The target is a PTS EIIA type-2 domain-containing protein from Lactobacillaceae.

Target sequence: MITSCRQEDALTELERAVTQQHVIDKPIDQLVDDIKKREQLGSTEIYPGIMMPHINEPYVNQTTVVVTRFTQQAKLLGHSGIRAAIFVLTNGATDALAEFMHLLVDPRPFEYLLDRHHTNADVKNYFIKGGEN

Starting nanobody: QVQLQESGGGLVQPGGSLTLSCAASGYTFWKYSMGWFRQAPGKENEGVAAINGGSDYITYADSVKGRFTISRDNAKDTVYLRMNSLKPEDTAIYYCASMVIPDIYNQDADYWGQGTQVTVSS

Co-folded model of the target and the binder:
């Protein structure tokens, strides 16, 4: 499942999406702490200016992808110059997540995401359709 | 029940080569990313290499780039680590691991093997 958000504060948008759809069985602070702990071990940057913070935990009720685009370059999780974040929350492997991960091998999805002429709806449809534009 | 079984460890001289194998069973292998991790005596567990289900997203620790190659054969439910130009610093127990996202920094993979010893010594 892919959710797309526009935001200057990606962690606030993550919290909103997670709360509205009851994505986790733990307080949001637990999710944020787990994301920060993972980032401390090494950067989750997968493309220049794009991070993919991720967790795989039993307290995640459903596999959820939250895409947040910044209106201007921002700091996120101790990294500067960030233009977007792709949060991946899961409690196990699914066909949809495996297909999503295959999409991210090609640079074109990241270039599509960063092109500000594309609306959040355009971006969501792009990722749902497996990268066809 | 999920099982991961490593093999191929042993004693080699510096500069030598080994290939580790990890046979997986009890789950849908192609849906999972696989990784190799290692732990030397008195050291923390360290990610070495990771590969996604399609073999098109591969990462390596800086310390092994150019020397080690991860690969997988989804028809045989097996992941491999070809290790060339081995150094004494590569001495460790090597573990294969199954994870959703191919991430050499993830110490909490879903499934772990029991490990195979690699010793590089003259």
């Amino acid at each position: 499942m892919i959710t797309s958000c526009r935001q200057e504060d990606a962690l606030t948008e993550l919290e909103r999406a997670v709360t509205q759809q009851h994505v986790i069985d733990k307080p949001i602070d637990q999710l944020v702490d787990d994301i920060k702990k993972r980032e401390q071990l090494g950067s989750t940057e997968i493309y220049p200016g794009i991070m993919m913070p991720h967790i795989n935990e039993p307290y995640v009720n459903q596999t959820t992808v939250v895409v947040t685009r910044f209106t201007q370059q921002a700091k996120l999780l101790g990294h500067s110059g960030i233009r977007a974040a792709i949060f991946v929350l899961t409690n196990g492997a699914t066909d949809a997540l495996a297909e999503f991960m295959h999409l991210l091998v090609d640079p074109r999805p990241f270039e599509y995401l960063l092109d500000r002429h594309h609306t959040n709806a355009d971006v969501k449809n792009y990722f749902i359709k497996g990268g066809e534009n | 029940q999920v099982q991961l079984q490593e093999s191929g460890g042993g004693l080699v001289q510096p500069g030598g080569s080994l290939t580790l194998s990890c046979a997986a069973s009890g789950y849908t292998f192609w849906k999972y990313s696989m990784g190799w991790f290692r732990q030397a005596p008195g050291k923390e567990n360290e990610g070495v290499a990771a590969i996604n289900g399609g073999s098109d997203y591969i990462t390596y620790a800086d310390s092994v780039k150019g020397r080690f190659t991860i690969s997988r054969d989804n028809a045989k439910d097996t992941v491999y680590l070809r290790m060339n130009s081995l150094k004494p610093e590569d001495t460790a127990i090597y573990y294969c691991a199954s994870m959703v996202i191919p991430d050499i920094y993830n110490q909490d993979a879903d499934y772990w093997g029991q490990g195979t010893q690699v010793t590089v010594s003259s």

All structures and outcomes here are computed predictions, and none has been confirmed by experiment.

## Trial 1: Y32->P

The nanobody's Y32, in the CDR1 loop, rests against the target's A93. With proline there, the design is expected to be a weaker binder, and the starting design stays. No reliable bound pose emerges. Losing the ring may matter, or proline may distort the loop.

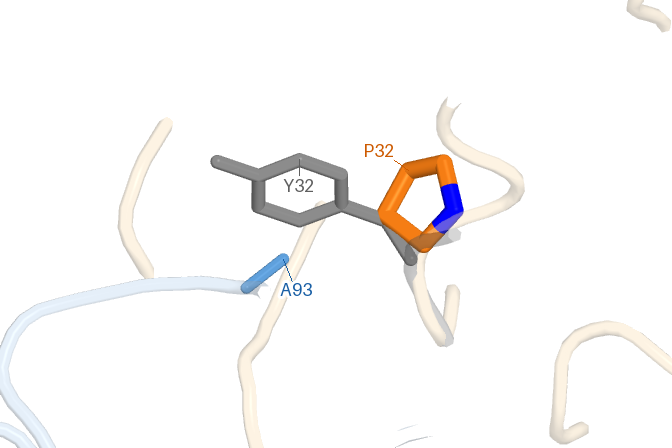
Y32->P near target A93, overlaid on the earlier pose, with the old side chain gray, the new one orange and target residues blue. In every panel, a dashed line is a polar contact in that particular model; the text follows the consensus of the predictions, so the two can differ.

## Trial 2: Y32->N + D103->Y + Y105->N

Y32 touches target A93. In CDR3, D103 forms a salt bridge with target R38 and a hydrogen bond to H54, while Y105 lies against target R38, L41 and G42. The variant comes out behind in the prediction and cannot be placed with confidence. The missing charge pair is a plausible cause, but the three effects cannot be separated.

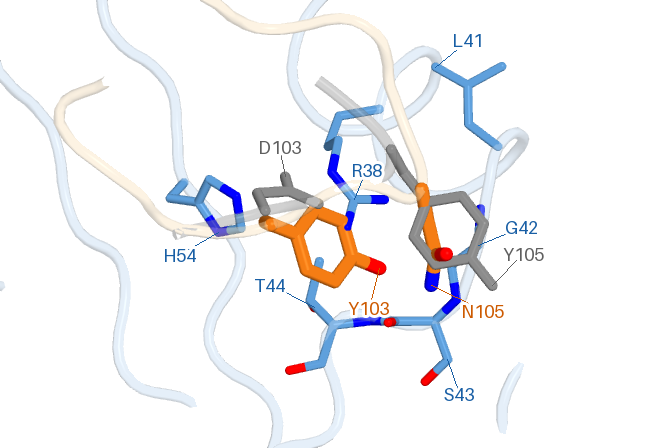
D103->Y + Y105->N on the earlier pose, near target R38, L41, G42 and H54.

## Trial 3: I101->Q

I101, in CDR3, sits against H54 and V88 on the target's strands. Glutamine is expected to make a far weaker binder, and no convincing pose remains. This patch probably needs a nonpolar side chain, since burying an amide without hydrogen bond partners is costly.

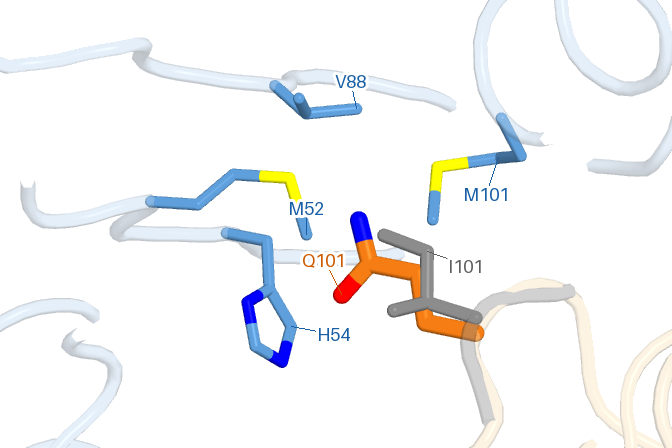
I101->Q on the earlier pose, among target M52, H54, V88 and M101.

## Trial 4: D56->S + Y57->D + D110->Y

In CDR2, D56 contacts target V105, and Y57 grazes target I46 and V105. D110, in CDR3, only brushes target N56. Together the swaps come out ahead in the prediction, giving the best design so far.

S56 hydrogen-bonds to the backbone of target V105, and Y110 takes over from Y32 against target A93. The binder's K31 gains contact with target E99, and its D108 no longer sits near the like charge of target E57. Better packing and less repulsion may both help, though no single swap can take the credit.

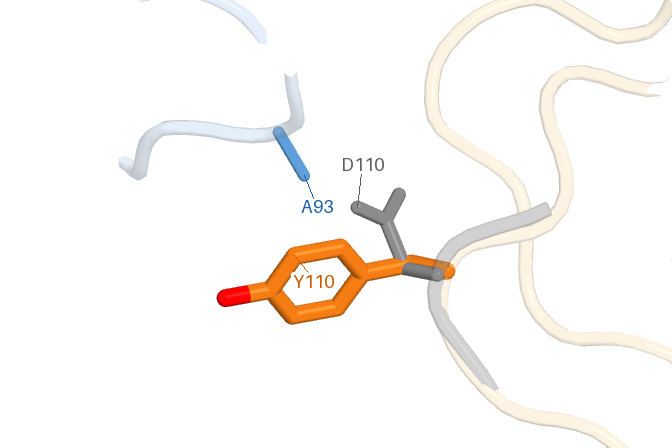
D110->Y beside target A93, with the old binder laid onto the new pose.

## Trial 5: V100->Y

V100, in CDR3, nestles among the target's A93, L97 and M101. Tyrosine comes out far behind the best design so far in the prediction, with no trustworthy pose. Its long, rigid ring is probably too much for this hydrophobic pocket.

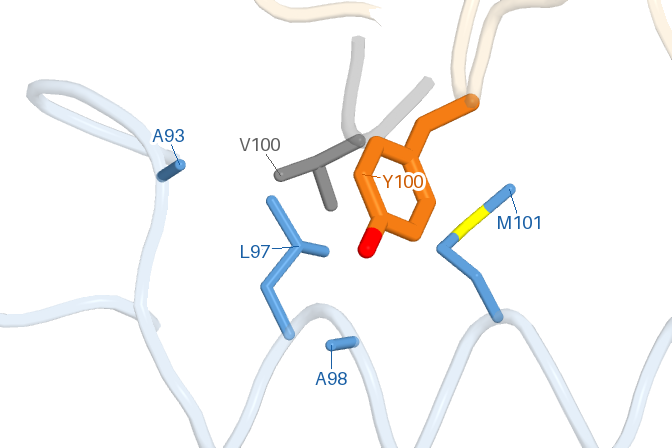
V100->Y with target A93, L97, A98 and M101.

## Trial 6: K31->L

K31, in CDR1, lies against target E99 and forms a salt bridge with it. The leucine variant is expected to be a much weaker binder, and its placement is uncertain. Leucine cannot pair with an acid, so this spot may call for lysine's charge or reach.

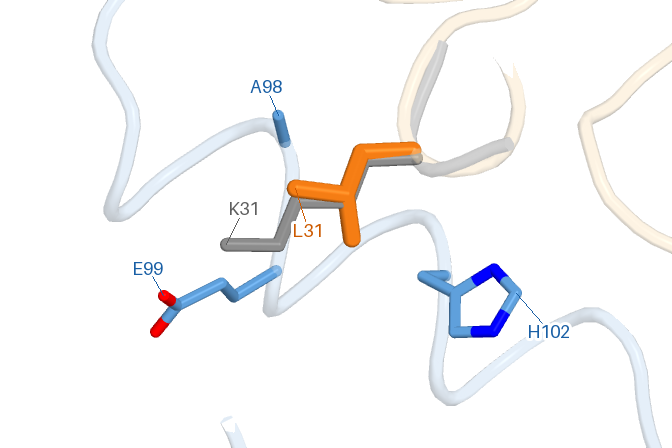
K31->L on the earlier pose, near target A98, E99 and H102.

## Trial 7: S56->F

The binder's S56 hydrogen-bonds to the backbone of target V105. With phenylalanine, the design is expected to be a stronger binder, and the swap is kept.

The ring spreads across target Y47, V105, D106 and F110, and covering this largely nonpolar patch likely outweighs the lost hydrogen bond. CDR1 also changes partners: W30 moves from target H102 to V105, while K31 and Y32 settle against target H102. K31 gives up its salt bridge to target E99, so that pairing appears dispensable here.

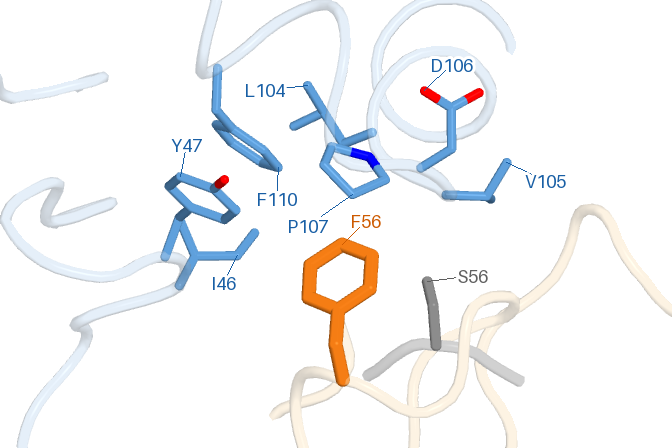
S56->F with target Y47, V105, D106, P107 and F110.

## Trial 8: D57->A

D57, in CDR2, presses against target I46. Alanine comes out ahead in the prediction and is carried forward. It touches I46 only lightly, and the gain may come from taking a charge away from a hydrophobic side chain. Elsewhere, V100 picks up contact with target M101, Y110 shifts its hydrogen bond from the backbone of target A98 to that of A93, and D108 leaves target G92.

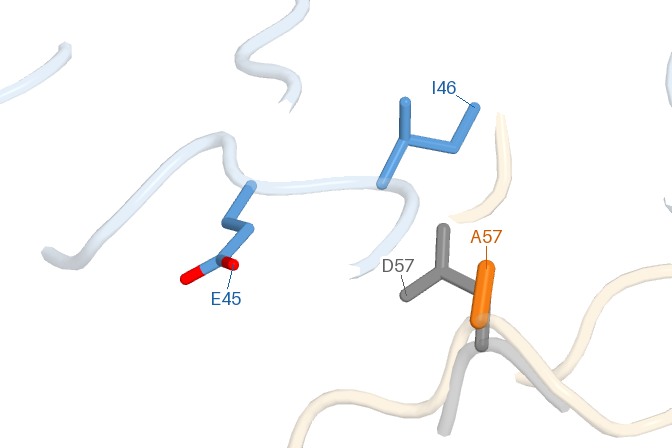
D57->A beside target E45 and I46.

## Trial 9: V100->L

The binder's V100 is in contact with target A93, L97 and M101. Leucine is expected to make a stronger binder and joins the best design so far. It keeps those partners and reaches target A98, while its neighbor I101 gains contact with target M101. Set beside the tyrosine result, this suggests a pocket with room for a slightly longer aliphatic side chain but not a large ring.

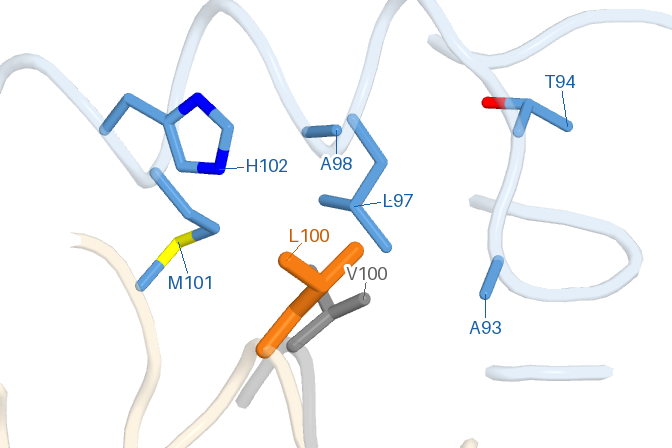
V100->L among target A93, L97, A98 and M101.

## Trial 10: G53->Y

G53, in CDR2, just skims target V105. Tyrosine comes out far behind in the prediction. It does contact target H102 and V105, but W30 shifts from target V105 to H102, Y32 loses target H102, and F56 loses target Y47. The ring seems to make its contacts by displacing well-placed neighbors.

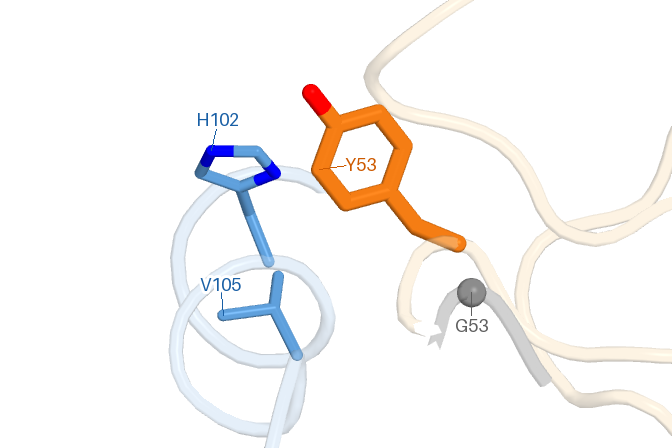
G53->Y with target H102 and V105.

## Trial 11: P102->Y

P102, in CDR3, makes glancing contact with target I46 and M101. The tyrosine variant is expected to be a far weaker binder. Y102 leans on target I46 and hydrogen-bonds to the backbone of E45, while the binder's I101 loses target M52. The contacts alone do not explain so large a drop. Proline may be holding the loop in shape.

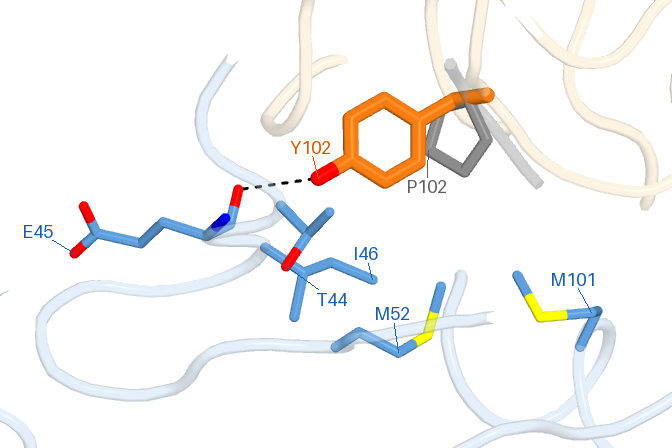
P102->Y with target E45, I46, M52 and M101.

## Trial 12: K31->N + F56->V + D103->W

K31 touches target H102, and F56 covers target Y47, V105, D106, P107 and F110. D103 pairs with target R38 and both touches and hydrogen-bonds to H54. The combination falls far behind in the prediction, leaving no dependable pose. Shrinking position 56 and putting a bulky, neutral ring at a charged site could both hurt, but no swap is tested alone.

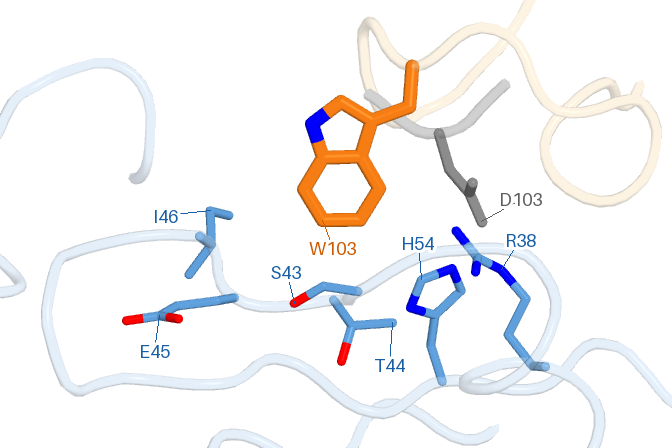
D103->W near target R38, T44, I46 and H54.

## Trial 13: F56->M + L100->I + P102->L

F56 covers the target patch from Y47 across to F110, L100 contacts target A93, L97, A98 and M101, and P102 grazes target I46 and M101. This variant is expected to be a much weaker binder.

M56 lacks the contacts with target Y47 and V105, I100 misses target A98 and M101, and L102 only brushes M101. The binder's I101 also loses target M52 and M101. All three swaps keep a nonpolar side chain, which suggests that shape matters as well as hydrophobicity.

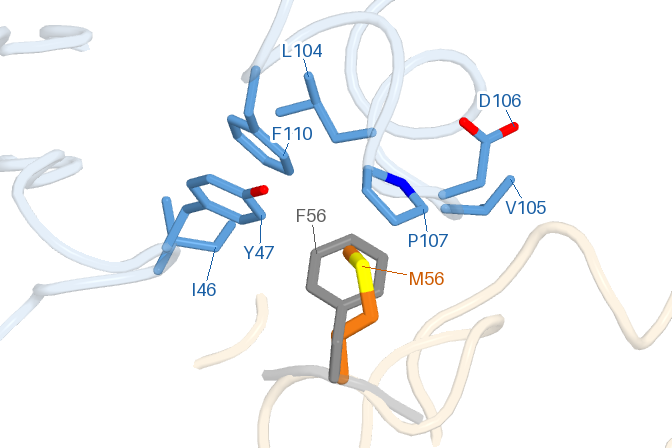
F56->M with target Y47, V105, D106, P107 and F110.

## Trial 14: G53->V

The binder's G53 makes only faint contact with target V105. Valine comes out far behind in the prediction. It sits against V105, while W30 moves from there to target H102, which K31 and Y32 both lose. New contacts by F56 and Y105 do not compensate. Since tyrosine also unsettles CDR1, position 53 probably has little room for a side chain.

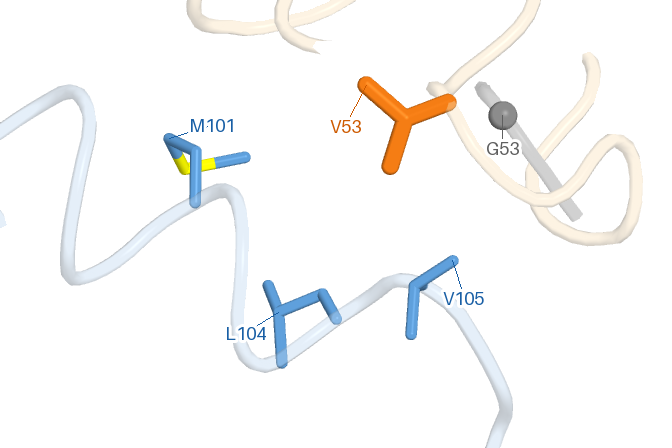
G53->V with target M101, L104 and V105.

## Trial 15: D103->I + D108->Y + D110's successor, Y110->T

In CDR3, D103 engages target R38 and H54, D108 grazes target N56, and Y110 rests on target A93 and hydrogen-bonds to its backbone. The variant is expected to be a far weaker binder.

I103 contacts target T44 and H54, Y108 contacts target H54, N56 and T90, and Q107 reaches target N56. T110 has no lasting partner. The added packing apparently cannot replace the lost salt bridge and hydrogen bonds, though each swap's share is unknown.

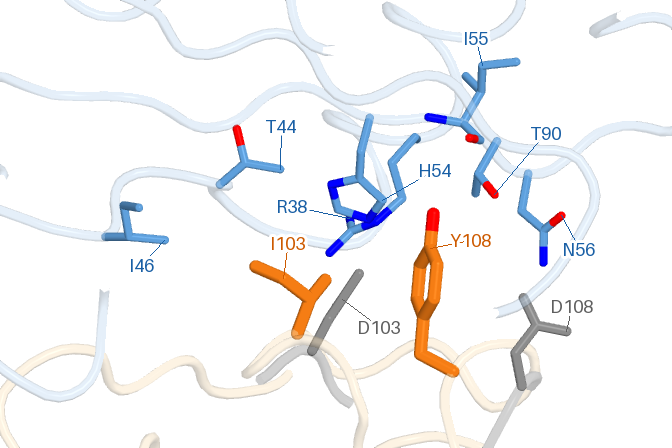
D103->I + D108->Y with target R38, T44, H54, N56 and T90.

## What the predictions favor

The best design overall comes from trial 9. It differs from the start by D56->F + Y57->A + V100->L + D110->Y and is expected to be a far stronger binder, with a confidently modelled interface.

Final sequence: QVQLQESGGGLVQPGGSLTLSCAASGYTFWKYSMGWFRQAPGKENEGVAAINGGSFAITYADSVKGRFTISRDNAKDTVYLRMNSLKPEDTAIYYCASMLIPDIYNQDAYYWGQGTQVTVSS

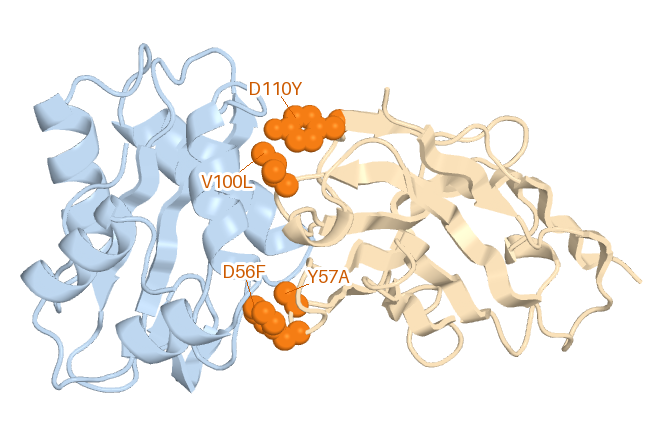
The final complex, with the target pale blue, the binder pale orange and side chains that differ from the start as orange spheres.

The predictions favor well-fitted hydrophobic side chains on the binder: an aromatic ring at 56 over target Y47, V105 and F110, leucine at 100 against target L97, A98 and M101, and isoleucine at 101 against target M52 and H54. A small, uncharged residue at 57 suits the spot beside target I46.

Around these, the favored design keeps an acid at 103 for target R38 and H54, tyrosine at 105 for target R38 and L41, and tyrosine at 110 for target A93. Its W30, K31 and Y32 cover target V105 and H102.

The predictions also favor leaving the binder's G53 and P102 alone, however little they touch. They count against a large ring at 100, a polar amide at 101, leucine at 31, proline at 32, and added bulk that wins contacts at its neighbors' expense.